The target is large ribosomal subunit protein uL1 from Leptonema, or possibly one domain of it: MNRGKKWKAAYEKINPGELLSVEEAASKIGELSTTKFDGSVDASLKIGYKSLQNVRGIVRLPHGTGKNIRVCVIAKADKHAAAKEAGAEFVGAEDIIEKIQTEKWTDFDACIATPDMMPKIGKLGQILGRKGLMPKPKAGTVTDDVATAIKNVKAGQVEYKADKTGVVAVPVGRVSFGQEKLAENIRHLYQSIIRDKPSDAKGEYVKTLHISPTMGPALKINARNLI

The starting design is a helical minibinder of 88 residues: GDEEELEERIEEMKEMKESMKEELEENRDKMSEEEFENREFDMEEFFEFYVEQMRKKAGDEEAVREFHRFFRELFREMREDFREILRQ

In silico complex, binder last:
Amino acid sequence: MNRGKKWKAAYEKINPGELLSVEEAASKIGELSTTKFDGSVDASLKIGYKSLQNVRGIVRLPHGTGKNIRVCVIAKADKHAAAKEAGAEFVGAEDIIEKIQTEKWTDFDACIATPDMMPKIGKLGQILGRKGLMPKPKAGTVTDDVATAIKNVKAGQVEYKADKTGVVAVPVGRVSFGQEKLAENIRHLYQSIIRDKPSDAKGEYVKTLHISPTMGPALKINARNLI
Amino acid sequence: GDEEELEERIEEMKEMKESMKEELEENRDKMSEEEFENREFDMEEFFEFYVEQMRKKAGDEEAVREFHRFFRELFREMREDFREILRQ
């Protein structure tokens, strides 16, 4: 079984704690992934900050995540044509709000709302919030310019948020993206997070950076090469 | 005009506050502490968004300052309501 030997040999090149350049890590992801599946690649950053719930923002990955994003738009009727033309899969107003509330329907990947609909969406906070689908102003998903918001989301805009342990986990592409696209996405992610660093952050803000394929080991990246 | 739009935003904020308070009361036993904290943060984000919209549109900075003070007081009241719901 020659594939088994090559696969094991690739894994044996992984030294826990070894720092790789982003290019080396992105290349190794491709070497490690010998499966039939085009798995996703996730980046994980450990953040050192006192108020982790304030560690959040948005980033636009230049090559997207590889996921087809189905967009739900909640807006009054005068915005529906623009939303449909921009590519929203689901467009409505109170009818969509009621469907989400009564059916617990969340069969979409992003939700955009106009500000005038947000008072009515507030009661959906638990349903949408648990799935990360709640429209938010700082994520650019609460806006009167629904066409631009749809295009940004479909182009690879992602929201990041630290969990209670200080970890930010963000999809940065697919194994099939290859070294160059993955490295560029990871670099943009890191740069965006550093740009959003709170002014009162003390010490090293990003303590570690790793990438991993869905079904593989994590590779540690030397963040010094990303600025 | 601008005064009508300001009043509309105030009414939207009050409606949103009451809607979110109602959902929290109905679901308090089903929500984790983290979920409450995230909703509190989301509400603060929404309030700041509406204040920013009013600042961009208003030509009267005194009126904007009074509007901002009103929203900070409303947000403080809502935060106390969320904490009371959590304690029950």
């Amino acid at each position: 079984m020659n594939r088994g030997k090559k696969w094991k040999a690739a894994y044996e090149k992984i030294n826990p704690g070894e720092l790789l350049s982003v290019e080396e890590a992105a290349s190794k992801i491709g070497e490690l992934s010998t499966t039939k599946f085009d798995g996703s690649v996730d980046a994980s950053l450990k953040i050192g900050y006192k108020s982790l719930q304030n560690v959040r923002g948005i980033v636009r990955l230049p090559h997207g995540t590889g996921k087809n994003i189905r967009v739900c738009v909640i807006a009054k009727a005068d915005k529906h044509a623009a939303a449909k033309e921009a590519g929203a899969e689901f467009v409505g107003a109170e009818d969509i709000i009621e469907k989400i509330q009564t059916e617990k329907w969340t069969d979409f990947d992003a939700c955009i709302a106009t500000p005038d609909m947000m008072p009515k969406i507030g009661k959906l906070g638990q349903i949408l919030g648990r799935k990360g689908l709640m429209p938010k102003p700082k994520a650019g998903t609460v806006t009167d310019d629904v066409a631009t918001a749809i295009k940004n989301v479909k182009a690879g805009q992602v929201e990041y948020k630290a969990d209670k342990t200080g970890v930010v986990a963000v999809p940065v592409g697919r194994v099939s993206f290859g070294q160059e696209k993955l490295a560029e996405n990871i670099r943009h992610l890191y740069q965006s997070i550093i740009r959003d660093k709170p002014s009162d952050a003390k010490g090293e803000y990003v303590k570690t950076l790793h990438i991993s394929p869905t079904m593989g080991p994590a590779l540690k990246i030397n963040a010094r090469n990303l600025i | 005009g601008d005064e009508e739009e300001l009043e509309e935003r105030i009414e939207e904020m009050k409606e949103m506050k009451e809607s979110m308070k109602e959902e929290l009361e109905e679901n308090r036993d089903k929500m984790s502490e983290e979920e409450f904290e995230n909703r509190e943060f989301d509400m603060e984000e929404f309030f700041e968004f509406y204040v920013e919209q009013m600042r961009k549109k208003a030509g009267d900075e005194e009126a904007v300052r009074e509007f901002h003070r009103f929203f900070r007081e409303l947000f403080r009241e809502m935060r106390e309501d969320f904490r009371e719901i959590l304690r029950q």

At the outset the binder meets the site with its first two helices. Helix 1 lies along the target's M118, P119, G122, K123 and Q126. Helix 2 sets the binder's F46, F49 and Y50 against a largely nonpolar patch formed by the target's P115, M118, P137 and V142, and its acidic residues pair with the target's R56, R130 and K136. All structures and outcomes here come from computation, not from experiment. Each design is compared with the parent, meaning the best design up to that point.

The F41L swap seems to hurt predicted binding. In the parent, F41 on helix 2 rests against the target's R56, whereas the leucine design has no reliable placement on the target. Leucine offers an arginine neither a flat ring to lie against nor a polar group to pair with, which may explain the loss.

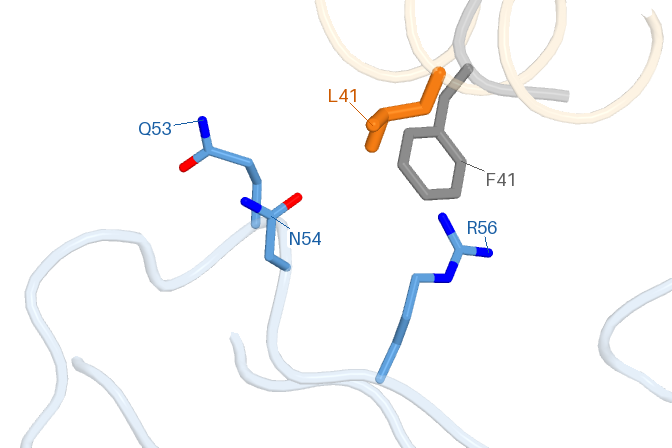
F41L beside the target's Q53, N54 and R56, with the old side chain in gray, the new one in orange and target residues in blue. Each close-up shows one of several predicted models, with close polar atoms joined by dashes; the text follows the consensus of the predictions, so the two can differ.

Against the parent, M31N is predicted to make a poorer binder. M31 sits in the loop after helix 1 and only grazes the target's Q126 and R130. With asparagine there, the model cannot settle on a bound arrangement. So light a contact does little to explain the result, though a shorter, polar side chain could change how the loop sits.

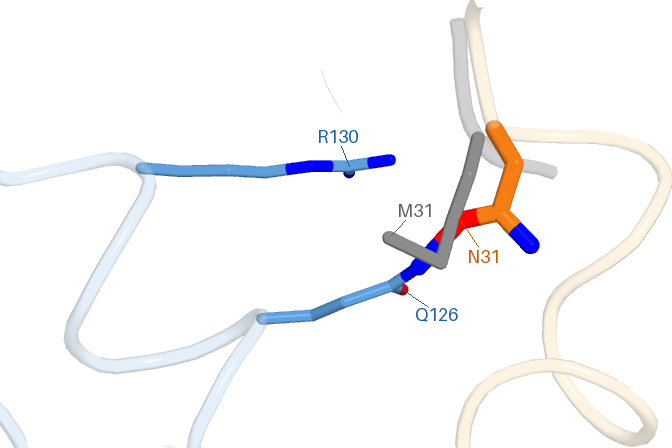
M31N with the target's Q126 and R130.

Checked in silico, N27I looks like a downgrade. N27, near the end of helix 1, lies against the target's Q126 and hydrogen bonds to it. Isoleucine cannot make that bond and would put a branched hydrocarbon next to a polar amide, a plausible reason that its complex comes out uncertain.

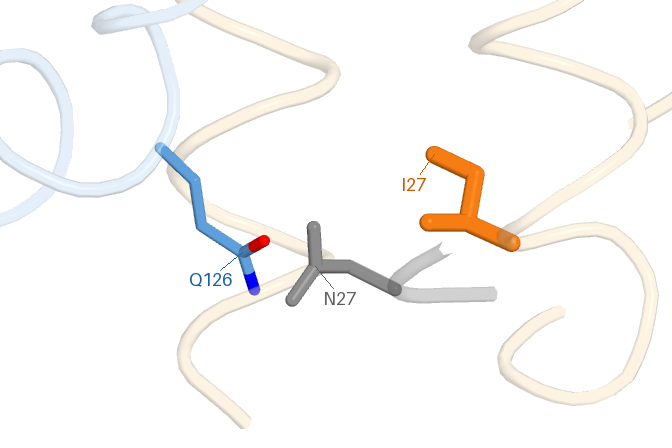
N27I laid onto the parent's pose, next to the target's Q126.

In comparison to the parent, the binder carrying R39Q shows a loss of predicted affinity. R39 on helix 2 reaches across the target's G125 and hydrogen bonds to the backbone of G122. The glutamine design finds no convincing pose. Glycines leave the target's main chain exposed, and glutamine, although also a hydrogen bond donor, may be too short to reach it from here.

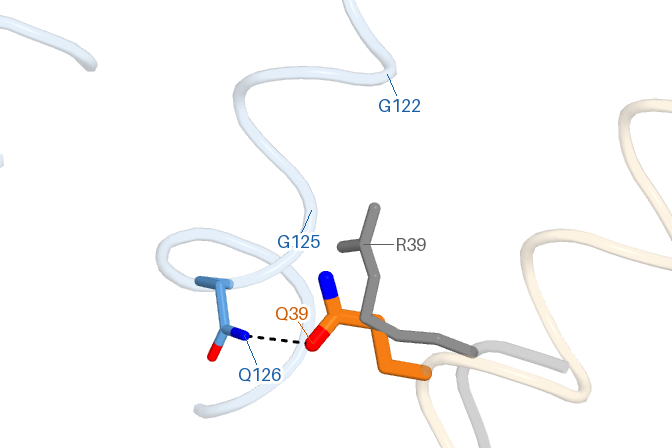
R39Q with the target's G122, G125 and Q126.

The M16L design is modelled as a weaker binder than the parent. M16 on helix 1 nestles against the target's M118 and P119, and after the swap the binder's placement is unresolved. Both side chains are hydrophobic, so shape is the likelier cause: branched leucine may not fit where a slender, flexible methionine does.

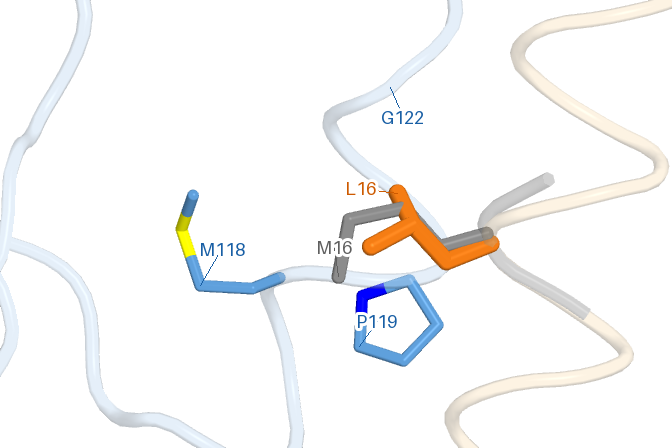
M16L with the target's M118, P119 and G122.

E23Q+E34R+N38T is likely, by the prediction, to be detrimental to binding. In the parent, E23 on helix 1 contacts the target's K123 and Q126 and hydrogen bonds to the Q126 backbone. On helix 2, E34 brushes the target's K164, while N38 makes glancing contact with R56 and K161. The new design yields no trustworthy complex. It is more positively charged next to a basic surface, which could be unfavorable, but the three swaps cannot be judged separately.

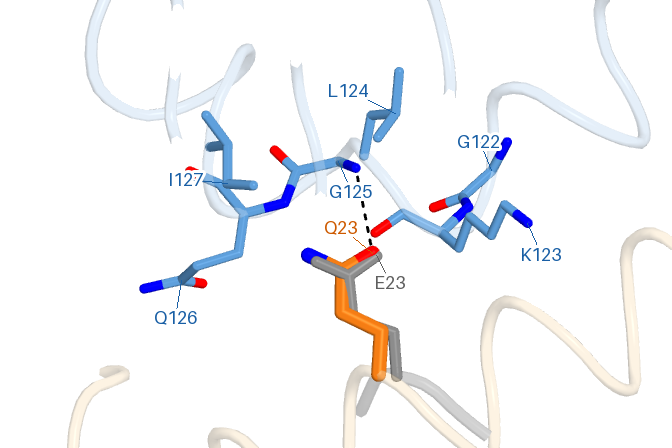
E23Q with the target's residues G122 through I127.

The D42E swap seems to weaken binding in the model. D42 on helix 2 forms salt bridges with the target's R56 and K136, and the glutamate design cannot be placed with confidence. The charge is unchanged, so the extra methylene may carry the carboxylate out of position for these partners in the parent's pose.

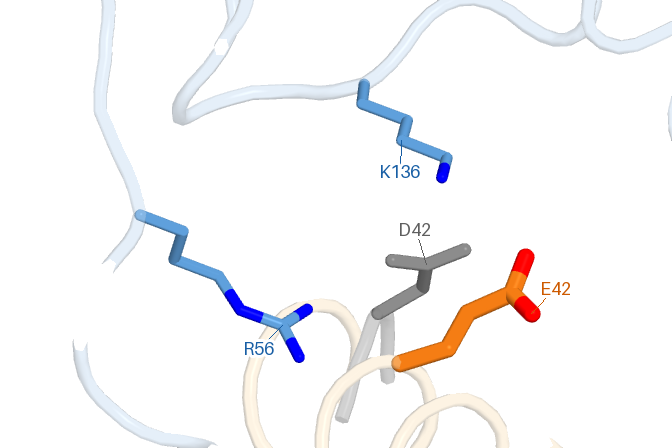
D42E with the target's R56 and K136.

Against the parent, D42W is also predicted to give a poorer binder. Tryptophan gives up the same pairing with the target's R56 and K136 and brings a large, rigid ring into the space the aspartate fills. No dependable pose emerges, and crowding, lost charge or both could be responsible.

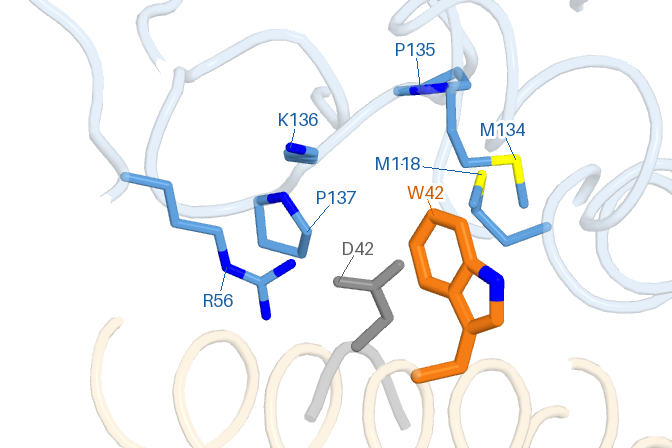
D42W among the target's R56, M118, M134, P135, K136 and P137.

Evaluated in silico, E35K looks like a step down. E35, early in helix 2, makes a salt bridge with the target's R130. Lysine would turn that attraction into repulsion, which probably accounts for the lack of a well-defined complex. The starting design remains the parent.

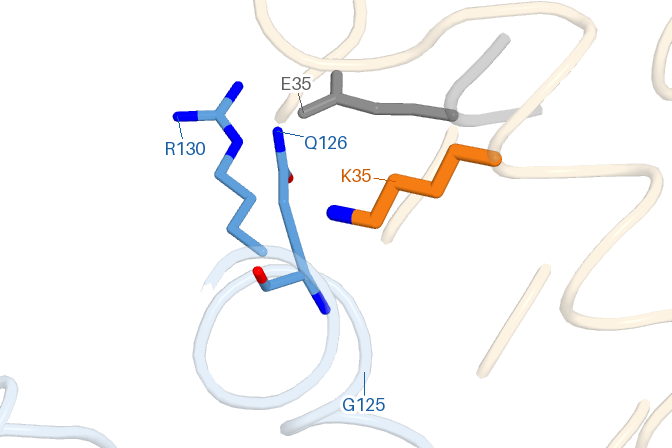
E35K laid onto the parent's pose, with the target's G125, Q126 and R130.

Compared with the parent, the binder carrying F70L shows a gain in predicted affinity. Position 70 is on helix 3, and neither phenylalanine nor leucine holds a consistent contact with the target, so the contacts do not explain the gain. The smaller side chain might alter how the binder's own helices fit together. F70L is carried forward.

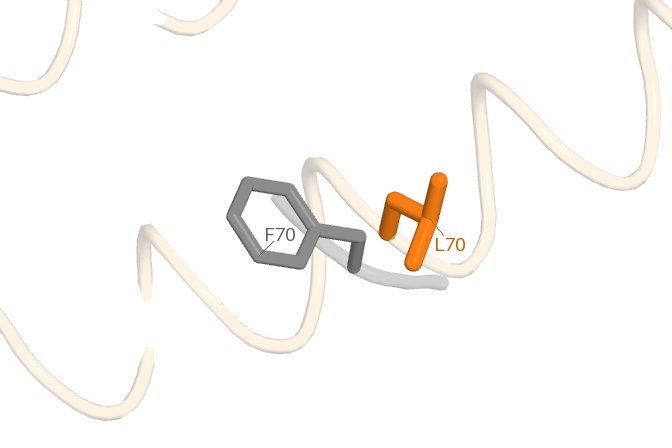
F70L, with no target residue near enough to be drawn.

The F41E design is predicted to be a far stronger binder than the parent. Where phenylalanine simply leans on the target's R56, glutamate forms salt bridges with both R56 and K161, which lie on the target's strands. Read alongside F41L, this suggests that the spot rewards a polar partner for its basic residues more than it rewards hydrophobic bulk.

The pose also shifts. The binder's E45 gains a salt bridge with the target's R56, F46 reaches V142, and L70 on helix 3 now touches D116. On helix 1, E12 leaves the target's P119, and M16 leaves both M118 and P119. The gain may therefore owe as much to the new seating as to the contacts of E41 itself. The parent now carries F70L+F41E.

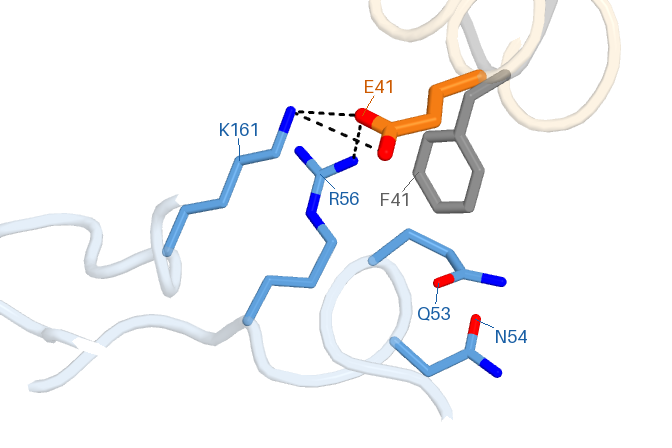
F41E with the target's Q53, N54, R56 and K161.

D81E is expected to be about neutral for binding relative to the parent. In the shifted pose, D81 on helix 3 sits against the target's K123 and G125 and hydrogen bonds with Q126. Glutamate keeps that packing and the bond to the Q126 backbone, losing only the bond made by the binder's own main chain. The position appears to have room for either acid, and the parent keeps D81.

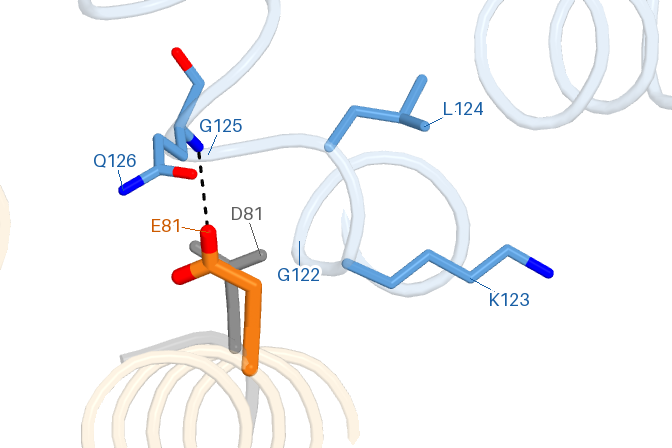
D81E with the target's G122, K123, L124, G125 and Q126.

The E37D+E41H+D42Q combination seems to help predicted binding. All three swaps are on helix 2. E37 has no lasting target contact, while D37 lies against the target's Q53. H41 gives up the salt bridges to R56 and K161, instead hydrogen bonding to the target's N54 and resting on R56. Q42 drops the parent's salt bridge to K136 and only skims M134, and the binder's E45 loses its salt bridge to R56.

Histidine combines a flat ring with polar nitrogens, which may suit a spot bordered by an arginine and an asparagine, but no single swap can be credited. The design does show that acids at 41 and 42 are not required in this setting. It also suggests that the dislike of a longer side chain seen with D42E may be particular to the starting design. All three swaps are carried forward.

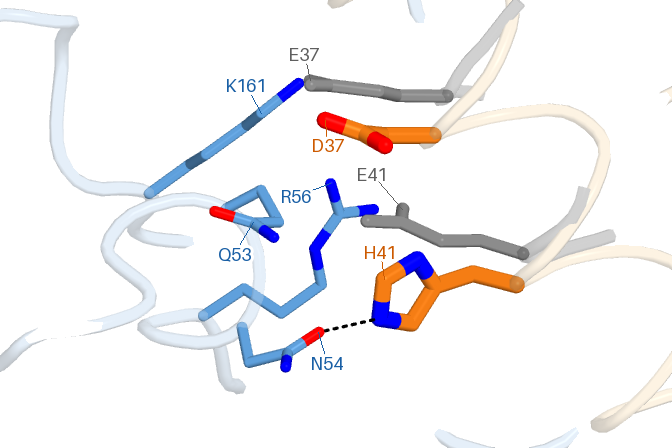
E41H and E37D with the target's Q53, N54, R56 and K161.

Against the parent, F49M is predicted to leave a much poorer binder. F49 on helix 2 fits against the target's P115, P137 and V142, and the methionine design has no credible bound pose. Aromatic faces pack well against proline rings, and a thin, flexible side chain probably cannot cover the same surface despite being hydrophobic.

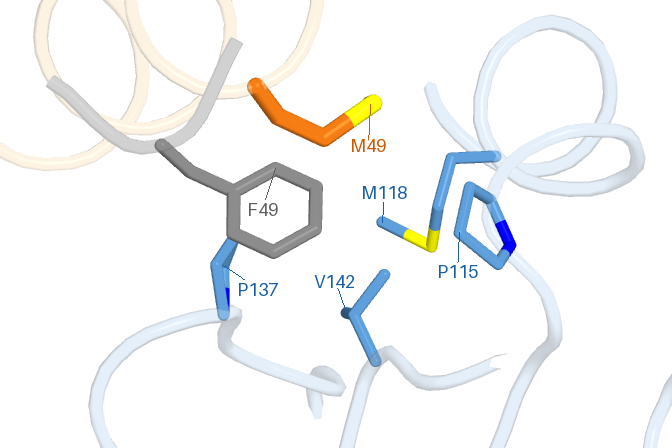
F49M with the target's P115, M118, P137 and V142.

Checked in silico, E45Y looks like a large downgrade. E45 on helix 2 runs along the target's P137 and K138 and hydrogen bonds to the K138 backbone. With tyrosine, the model no longer places the binder reliably. The bulky ring is probably unable to reproduce that bond to the main chain, and it removes a negative charge from beside a lysine.

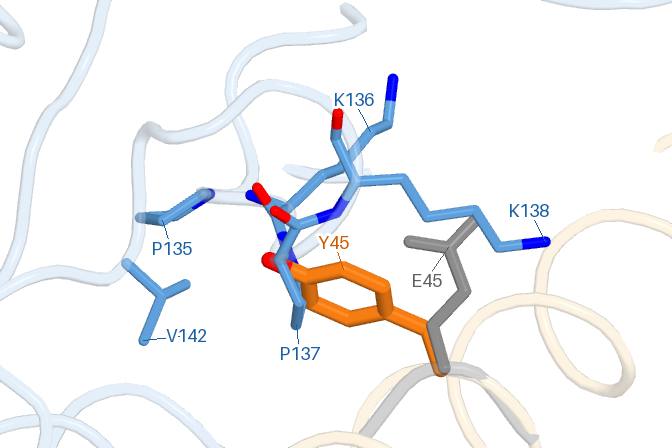
E45Y laid onto the parent's pose, with the target's P135, K136, P137, K138 and V142.

The best design overall differs from the start by E37D+F41H+D42Q+F70L, and it is predicted to bind far better, with a confidently modelled interface: GDEEELEERIEEMKEMKESMKEELEENRDKMSEEEFDNREHQMEEFFEFYVEQMRKKAGDEEAVREFHRLFRELFREMREDFREILRQ

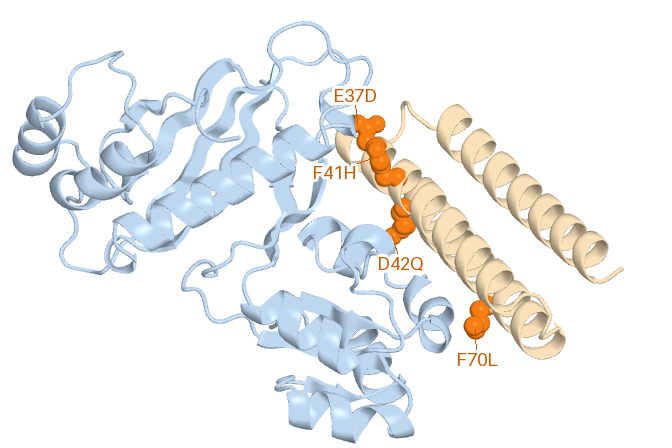
The whole final complex, with the target in pale blue, the binder in pale orange and the side chains that differ from the start as orange spheres.

For this target, the predictions favor a binder that engages through helices 2 and 3. The center of the interface is aromatic, with the binder's F46, F49 and Y50 covering the target's P115, M118, P137 and V142, and Y50 hydrogen bonding to the P115 backbone. Keep phenylalanine at 49 and glutamate at 45, which bonds to the backbone of the target's K138. Methionine and tyrosine, respectively, bring large predicted losses there, while 46 and 50 remain untested.

Toward the target's Q53, N54, R56 and K161, the predictions favor polar or acidic side chains. Position 41 does well with glutamate, or with histidine alongside D37 and Q42, and poorly with leucine. The binder's E34 pairs with the target's K161, and N38 hydrogen bonds to R56 and K161. On helix 3, L70 and L74 provide nonpolar contact around the target's P119, with E73, E77, D81 and I85 extending the interface to Q126. Either acid serves at 81.

The models argue against adding positive charge opposite the target's basic residues, putting tryptophan at 42, or replacing a hydrogen-bonding side chain with a purely nonpolar one. The losses at binder positions 16, 27, 31, 35 and 39 all come from the starting design, and none of these residues is among the main final contacts, so they are weaker guides for the shifted pose.